# Shaping a minibinder against a subtilisin inhibitor domain

The starting design is a 90-residue minibinder that lays its first and fifth strands along a loop of its target and reaches onto a neighbouring helical patch. The target is a subtilisin inhibitor domain-containing protein from Actinomycetota. All structures and binding effects described here are calculated, and only experiments could confirm them.

Target sequence: MGFALLAAAIALAAPAQASDELRVTYWPEGRERDTVSRWTLRCSPAGGTLPRAAAACTRLDRMRAPFAPLRKDLACTEIYGGPQEAVVAGTYEGRRIWIKLTRRNGCEIARFERLRFLVPNFSSGDP

Starting design: MRVRIIIEPDPNDPDGEILKVTIIIERPDGSVATFTEYMLKAHKPEQQRALVQRIKAILRANGVNARVDLRFDEDGNPIIIIEPLDPDDQ

Backbone model:
Amino acid sequence: MGFALLAAAIALAAPAQASDELRVTYWPEGRERDTVSRWTLRCSPAGGTLPRAAAACTRLDRMRAPFAPLRKDLACTEIYGGPQEAVVAGTYEGRRIWIKLTRRNGCEIARFERLRFLVPNFSSGDP
Amino acid sequence: MRVRIIIEPDPNDPDGEILKVTIIIERPDGSVATFTEYMLKAHKPEQQRALVQRIKAILRANGVNARVDLRFDEDGNPIIIIEPLDPDDQ
């Protein structure tokens, strides 16, 4: 009887159900400015407030380790790509996700570009 | 060993068509070797591959075995990422 109640609660608990749910917070002018945008993305099934959520889910599914941290031993072109920052946090494929996207060097820019479909308001011309 | 990569407009090119690629290798003893390569902004795939091969050769000659990845951002600016194949070549 107690195990049935615990199993039912687990079955109703969103994180334990391998629900894909990501929250994206985007600062087009950097975190010190008041401008901020937020979206949600769910996958399996696709949903949330992110525009083109189904396409975003398909793209994530085709990527190898889309939220992996950058290797610390990379040599990255010393270039500044702008003040834009984003945080992607939540659960994807049963894993907790928390990553910060910036444009502070070549490697960060390249990663930001790979994941820019999660940041629909991004424009490289933004300050 | 640390590798730095700087890409900037060539200050000796008044027309702004040439990019200067600077590769800086800092050895564990603190000594520094600097190498310069050039590319046109309007480069072709064969020029891109040739640049990558020259950078690989520079790195190998200085004891760095690495993958060299040439990419472009949304505005077409080149980005070079050097990924050591031996962690000690950092």

Backbone hydrogen bonds join binder Ile5 to target Glu78, binder Ile80 to target Thr77, and binder Ile82 to target Ala75. Around them, binder Val3 and Ile5 cover target Ala75, binder Ile79 rests on target Gly106 and Ile109, and binder Ile81 meets target Leu74 and Cys107. Salt bridges run from the binder's Arg4, Glu74 and Glu83 to the target's Glu78, Arg116 and Arg71, respectively.

Each trial mutates the parent sequence, meaning the best design so far, and is compared with it.

## Strands beside the target loop and helix

What happens when the binder takes R71Q on strand 4 and N77R on strand 5? Predicted affinity rises, and both mutations enter the parent sequence. Binder Asn77 has no lasting contact with the target, whereas the longer Arg77 lies against target Ile79. Binder position 71 only grazes target Ala110 with either side chain. The added packing is a plausible cause, but the effects of the two mutations cannot be separated.

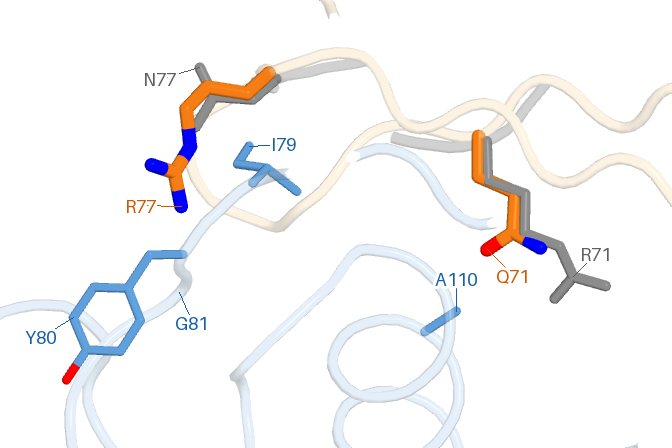
Binder mutations N77R and R71Q appear with old side chains in gray and new ones in orange, near target Ile79, Tyr80 and Ala110 in blue. Throughout, dashed lines are the polar contacts of just the one model drawn; a bond that most other predictions lack is treated as absent in the text.

How does the binder respond to I5G on strand 1 together with D73E on strand 4? Computed binding goes down sharply, and no reliable bound arrangement emerges. In the parent, binder Ile5 covers target Ala75 and pairs with the backbone of target Glu78, while binder Asp73 merely brushes target Ile109. Glycine removes the side chain and loosens the backbone, which may unsettle the pairing, although D73E could contribute.

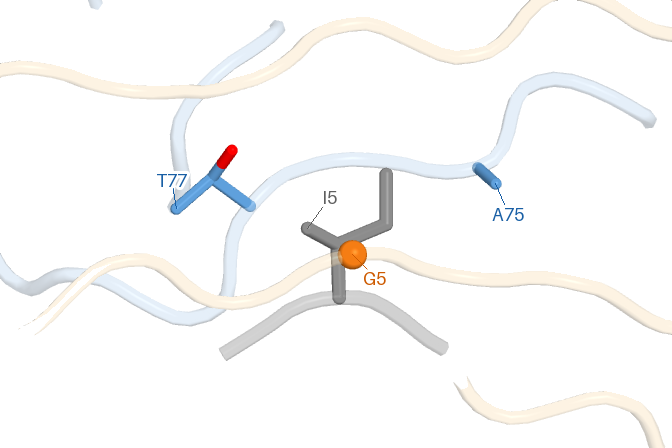
Binder mutation I5G is overlaid on the parent's pose beside target Ala75 and Thr77.

What does E83L do toward the end of strand 5? It is predicted to be damaging, so the parent stays. Binder Leu83 touches target Arg71 and Leu74 as the glutamate does, but it cannot form the salt bridge to that arginine. The backbone hydrogen bond from binder Pro84 to target Arg71 also disappears. Nonpolar contact seems a poor substitute for an opposite charge here.

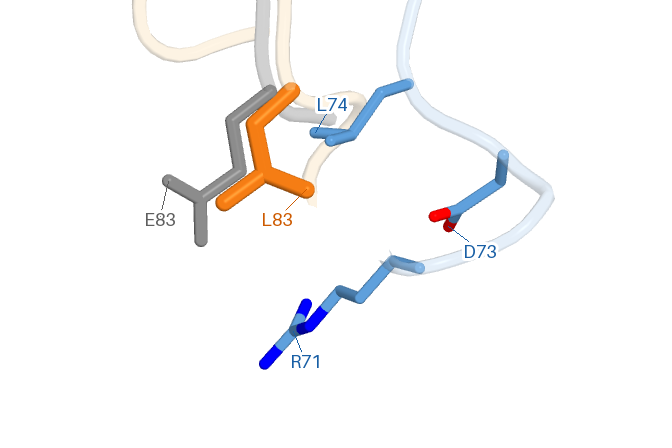
Binder mutation E83L is shown with target Arg71, Asp73 and Leu74.

And V3I, which adds a carbon to a side chain on strand 1? The modelled interface improves, and Ile3 is carried forward. Both residues sit against target Ala75, and both have the branched shape that suits a strand. Isoleucine may fill the space more snugly, yet binder Ile6 stops packing against target Glu78, as does binder Ile82 against target Ala75. The contacts alone do not explain the gain.

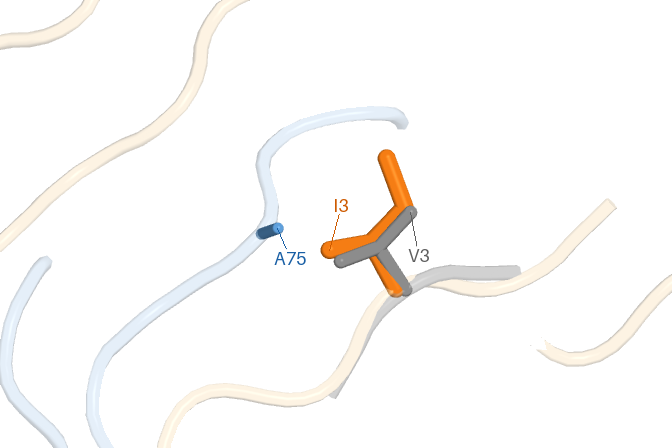
Binder mutation V3I is shown next to target Ala75.

## Along strand 5

What follows from placing an aromatic ring in this strand with I82F? Predicted affinity falls steeply, and the binder's placement becomes uncertain. Binder Ile82 pairs with target Ala75 through its backbone. Phenylalanine has the same backbone groups, so the trouble may lie in accommodating the ring while keeping the strands aligned.

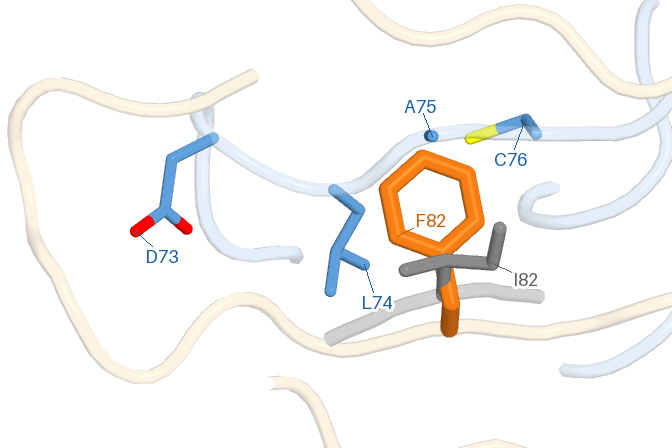
Binder mutation I82F is laid onto the parent's pose near target Leu74, Ala75 and Cys76.

How do I79P and E83L fare together? The pair is expected to reduce affinity greatly, leaving no dependable model of the complex. In the parent, binder Ile79 contacts target Gly106 and Ile109, and binder Glu83 bridges to target Arg71. E83L alone carries a smaller penalty, which suggests that proline adds to the harm. Its ring restricts the backbone and removes an amide hydrogen, an awkward change beside binder Ile80, which pairs with the target.

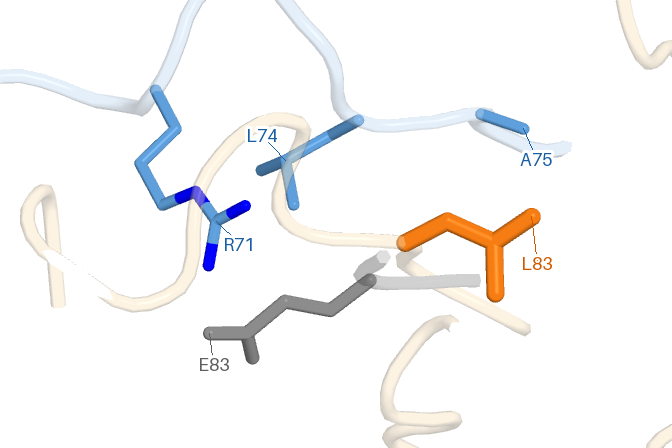
Binder mutation E83L is superimposed on the parent's pose with target Arg71, Leu74 and Ala75.

What if strand 5 receives a small polar residue through I82N? The modelled interface deteriorates badly, to the point that the binder cannot be placed with confidence. Asparagine favors strands less than isoleucine does and may fail to support the backbone bond to target Ala75. Since phenylalanine also fares poorly, binder position 82 appears to prefer a branched aliphatic shape.

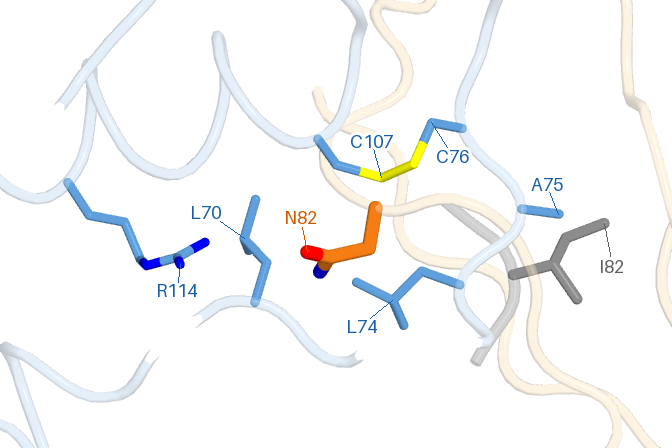
Binder mutation I82N is overlaid on the parent's pose among target Leu74, Ala75, Cys76 and Cys107.

What is the effect of I79Q on its own? It is predicted to be severely damaging, with no trustworthy docking geometry. Binder Ile79 lies against Gly106 and Ile109 of the target helix, where the glycine's lack of a side chain leaves room for close nonpolar packing. Glutamine would bring an amide to that surface, probably giving up water without finding good hydrogen-bond partners.

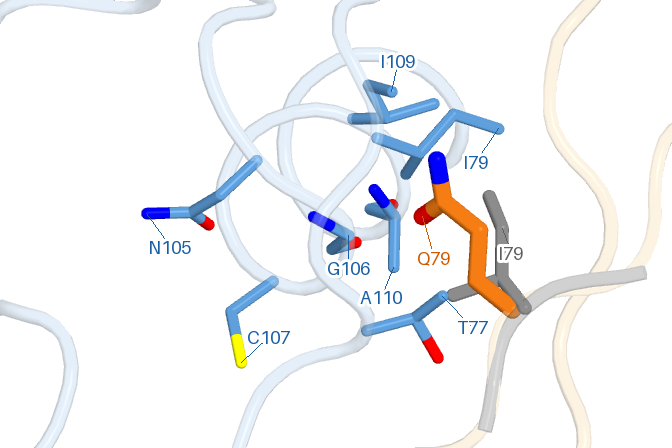
Binder mutation I79Q is placed on the parent's pose, facing target Gly106, Ile109 and Ala110.

What comes of introducing two aromatic residues, D73W and I81Y? Computed binding goes down a long way, and the resulting pose is unreliable. In the parent, binder Asp73 skims target Ile79 and Ile109, while binder Ile81 nestles against target Leu74 and Cys107. Tyrosine may be too large for that spot between loop and helix, though the tryptophan could also be responsible.

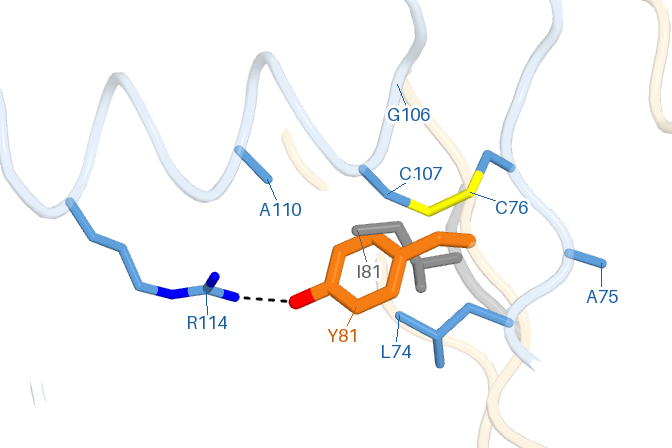
Binder mutation I81Y is shown with target Leu74, Cys76, Cys107 and Ala110.

## Around target Glu78 and Ile79

Where do R4Y on strand 1 and P87E in the binder's tail lead? Predicted affinity falls heavily, and no convincing complex is found. Binder Pro87 has no persistent target contact, whereas binder Arg4 forms a salt bridge with target Glu78. Tyrosine cannot supply that positive charge, making it the likelier cause, although this trial does not isolate it.

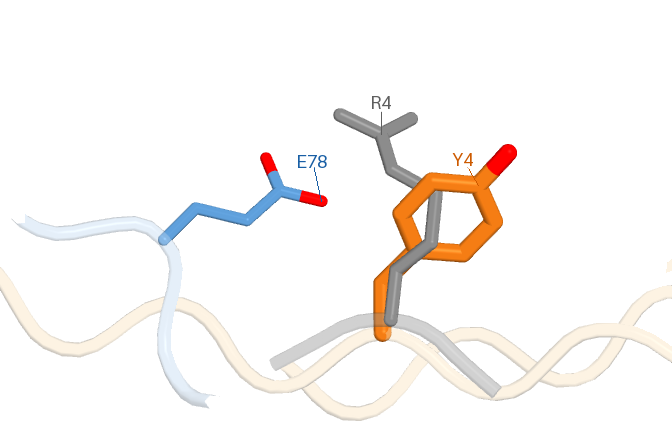
Binder mutation R4Y is laid over the parent's pose beside target Glu78.

How does R77H on strand 5 compare with the parent sequence? It is predicted to be tolerated, with about the same binding, and the parent keeps Arg77. The arginine lies against target Ile79, which the shorter histidine hardly reaches. Close packing there therefore seems dispensable, a reason for caution in crediting it with the first trial's gain.

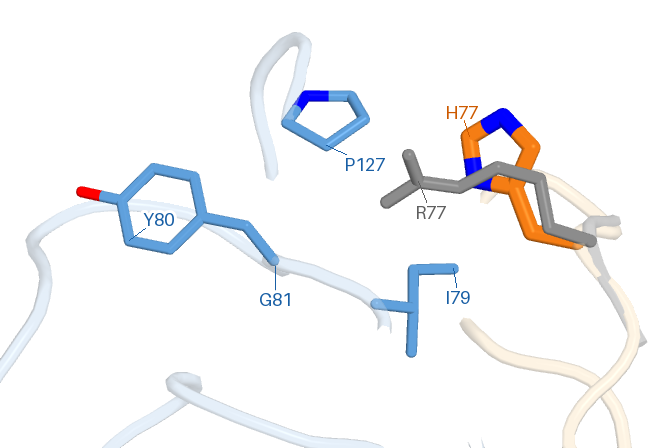
Binder mutation R77H is shown near target Ile79, Tyr80 and Gly81.

What does R4S do with no other mutation alongside it? The modelled interface deteriorates markedly. Binder Ser4 makes a hydrogen bond to target Glu78 in place of the arginine's salt bridge, and the binder shifts on the target. A short, neutral donor apparently cannot stand in for the reach and charge of arginine.

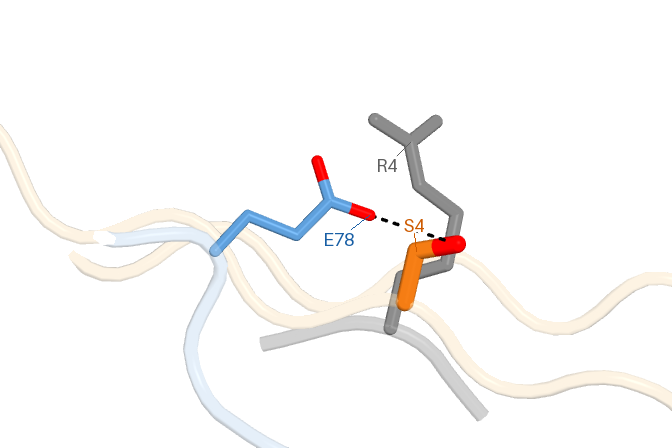
Binder mutation R4S is shown opposite target Glu78.

What about R4V paired with D73E? This combination is expected to reduce affinity substantially, and its binding mode is unresolved. Valine suits a strand but offers no charge to target Glu78, so the result fits the other replacements of binder Arg4. Lengthening binder Asp73, which lightly touches target Ile79 and Ile109, may have a cost of its own.

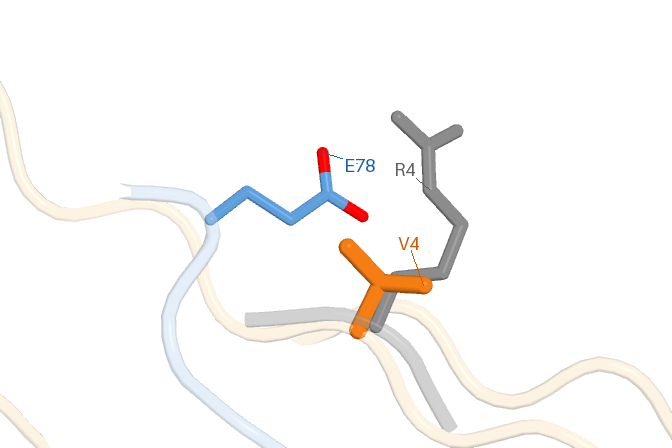
Binder mutation R4V is superimposed on the parent's pose next to target Glu78.

## Polar positions flanking the paired strands

What happens when D73A trims that strand 4 side chain to a methyl group? The mutation is expected to enhance affinity, and it joins the parent sequence. Binder Asp73 only brushes target Ile79 and Ile109, and Ala73 is similarly light against target Ile109 and Glu113. Next door, binder Glu74 gains packing and a backbone hydrogen bond with target Glu113 while losing its packing against target Ser124. Removing a negative charge may let this binder loop settle closer to the target's glutamate.

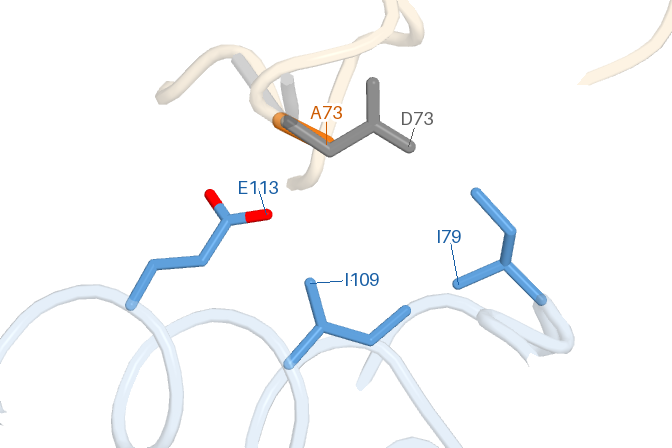
Binder mutation D73A is shown with target Ile79, Ile109 and Glu113.

How does this parent take A73S combined with E83D? Computed binding is essentially unchanged, and neither mutation is kept. Binder Ser73 makes the same faint contacts as alanine. Binder Asp83 retains the salt bridge to target Arg71 and the contact with target Leu74, though it sits near the like charge of target Asp73. Binder Pro84 loses its hydrogen bond to target Arg71 and its packing against target Asp73, while binder Ile5 gains contact with target Thr77. Because E83L loses that same hydrogen bond, the comparison suggests that the negative charge is what matters more.

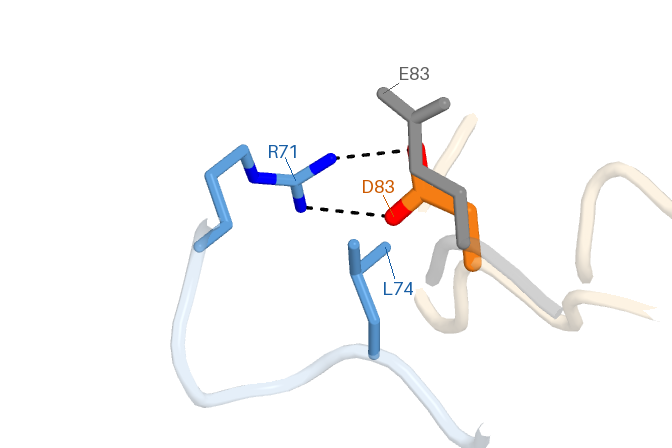
Binder mutation E83D is shown beside target Arg71 and Leu74.

What results from changing neighbours on strand 1 with R4Q and I5T? Predicted affinity falls far below the parent's. Binder Gln4 offers target Glu78 a hydrogen bond instead of a salt bridge. Binder Thr5 preserves the backbone pairing with that glutamate but no longer covers target Ala75. Either loss could matter, and backbone pairing alone seems insufficient.

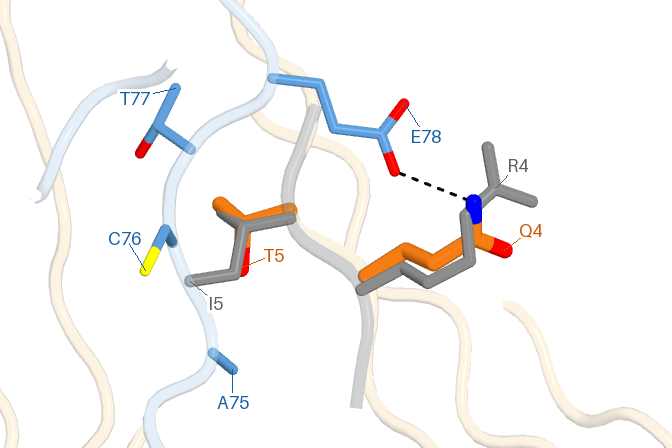
Binder mutations R4Q and I5T are shown along target Ala75, Thr77 and Glu78.

## The rim of the interface and beyond

How do R77K and P78G play out at the start of strand 5? They are predicted to be highly damaging, and the binder has no well-defined position on the target. In this parent, binder Arg77 touches target Ile79 and hydrogen-bonds to the backbone of target Tyr80, while binder Pro78 grazes target Thr77 and Ile79. The earlier tolerance of histidine at binder position 77 suggests that trading rigid proline for flexible glycine is the larger problem, but lysine cannot be cleared.

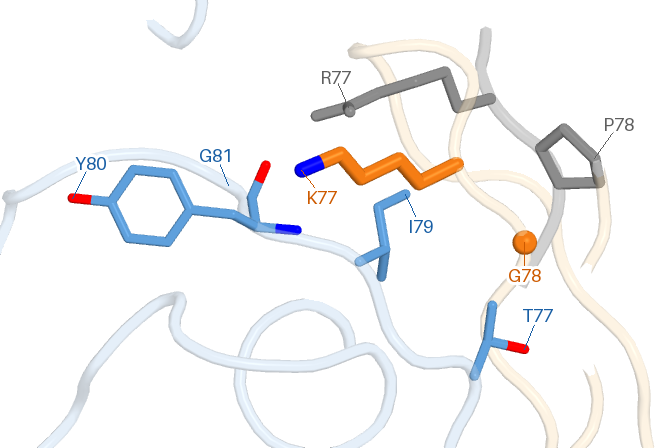
Binder mutations R77K and P78G are overlaid on the parent's pose near target Thr77, Ile79 and Tyr80.

What does adding a hydroxyl through F72Y do on strand 4? Predicted affinity holds roughly steady, and Phe72 remains in the binder. Either ring makes only glancing contact with target Glu113, so the hydroxyl probably has little to engage.

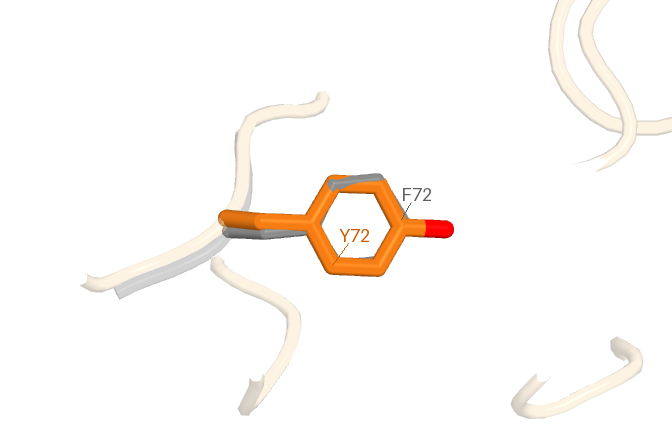
Binder mutation F72Y is shown with no target residue close enough to draw.

And what of S31T on strand 3? The modelled interface is about as good as before, so the parent is unchanged. Neither serine nor threonine maintains contact with the target, consistent with a conservative swap away from the binding surface.

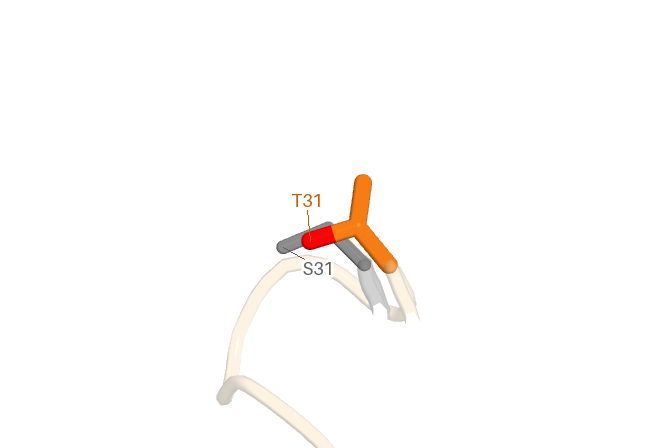
Binder mutation S31T is shown without target residues, as none lies near enough.

## The complex as a whole

The best design carries V3I, R71Q, D73A and N77R. Its computed binding is far better than that of the starting design, and its interface is predicted with confidence.

Final design: MRIRIIIEPDPNDPDGEILKVTIIIERPDGSVATFTEYMLKAHKPEQQRALVQRIKAILRANGVNARVDLQFAEDGRPIIIIEPLDPDDQ

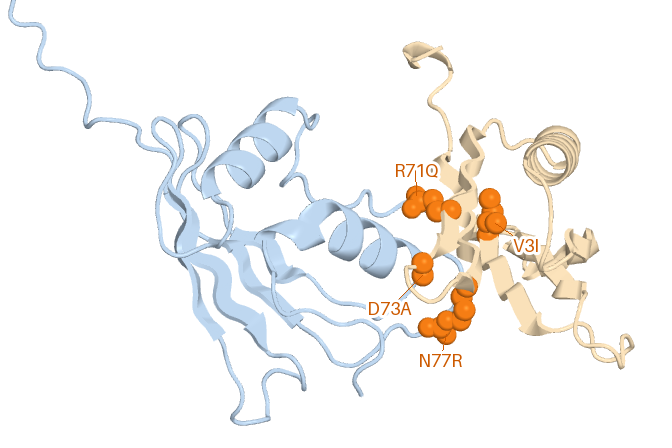
The whole final complex shows the target in pale blue and the binder in pale orange, with side chains that differ from the start as orange spheres.

The predictions favor a binder whose strands pair with the backbone of target Ala75, Thr77 and Glu78, supported by branched nonpolar side chains. Single mutations point to isoleucine at binder positions 3, 79 and 82, with position 3 covering target Ala75 and position 79 meeting target Gly106 and Ile109. Isoleucine also looks suitable at binder positions 5 and 81, though that evidence comes from paired mutations.

Around this core, the predictions favor arginine at binder position 4 for target Glu78, an acidic residue at binder position 83 for target Arg71, and a small neutral residue at binder position 73 near target Glu113. Binder position 77 accepts arginine or histidine, and positions 31 and 72 allow conservative swaps. The changes to avoid are those that remove the salt bridges at binder positions 4 and 83, put polar or bulky aromatic groups in place of the core isoleucines or, less certainly, introduce glycine or proline into the pairing strands.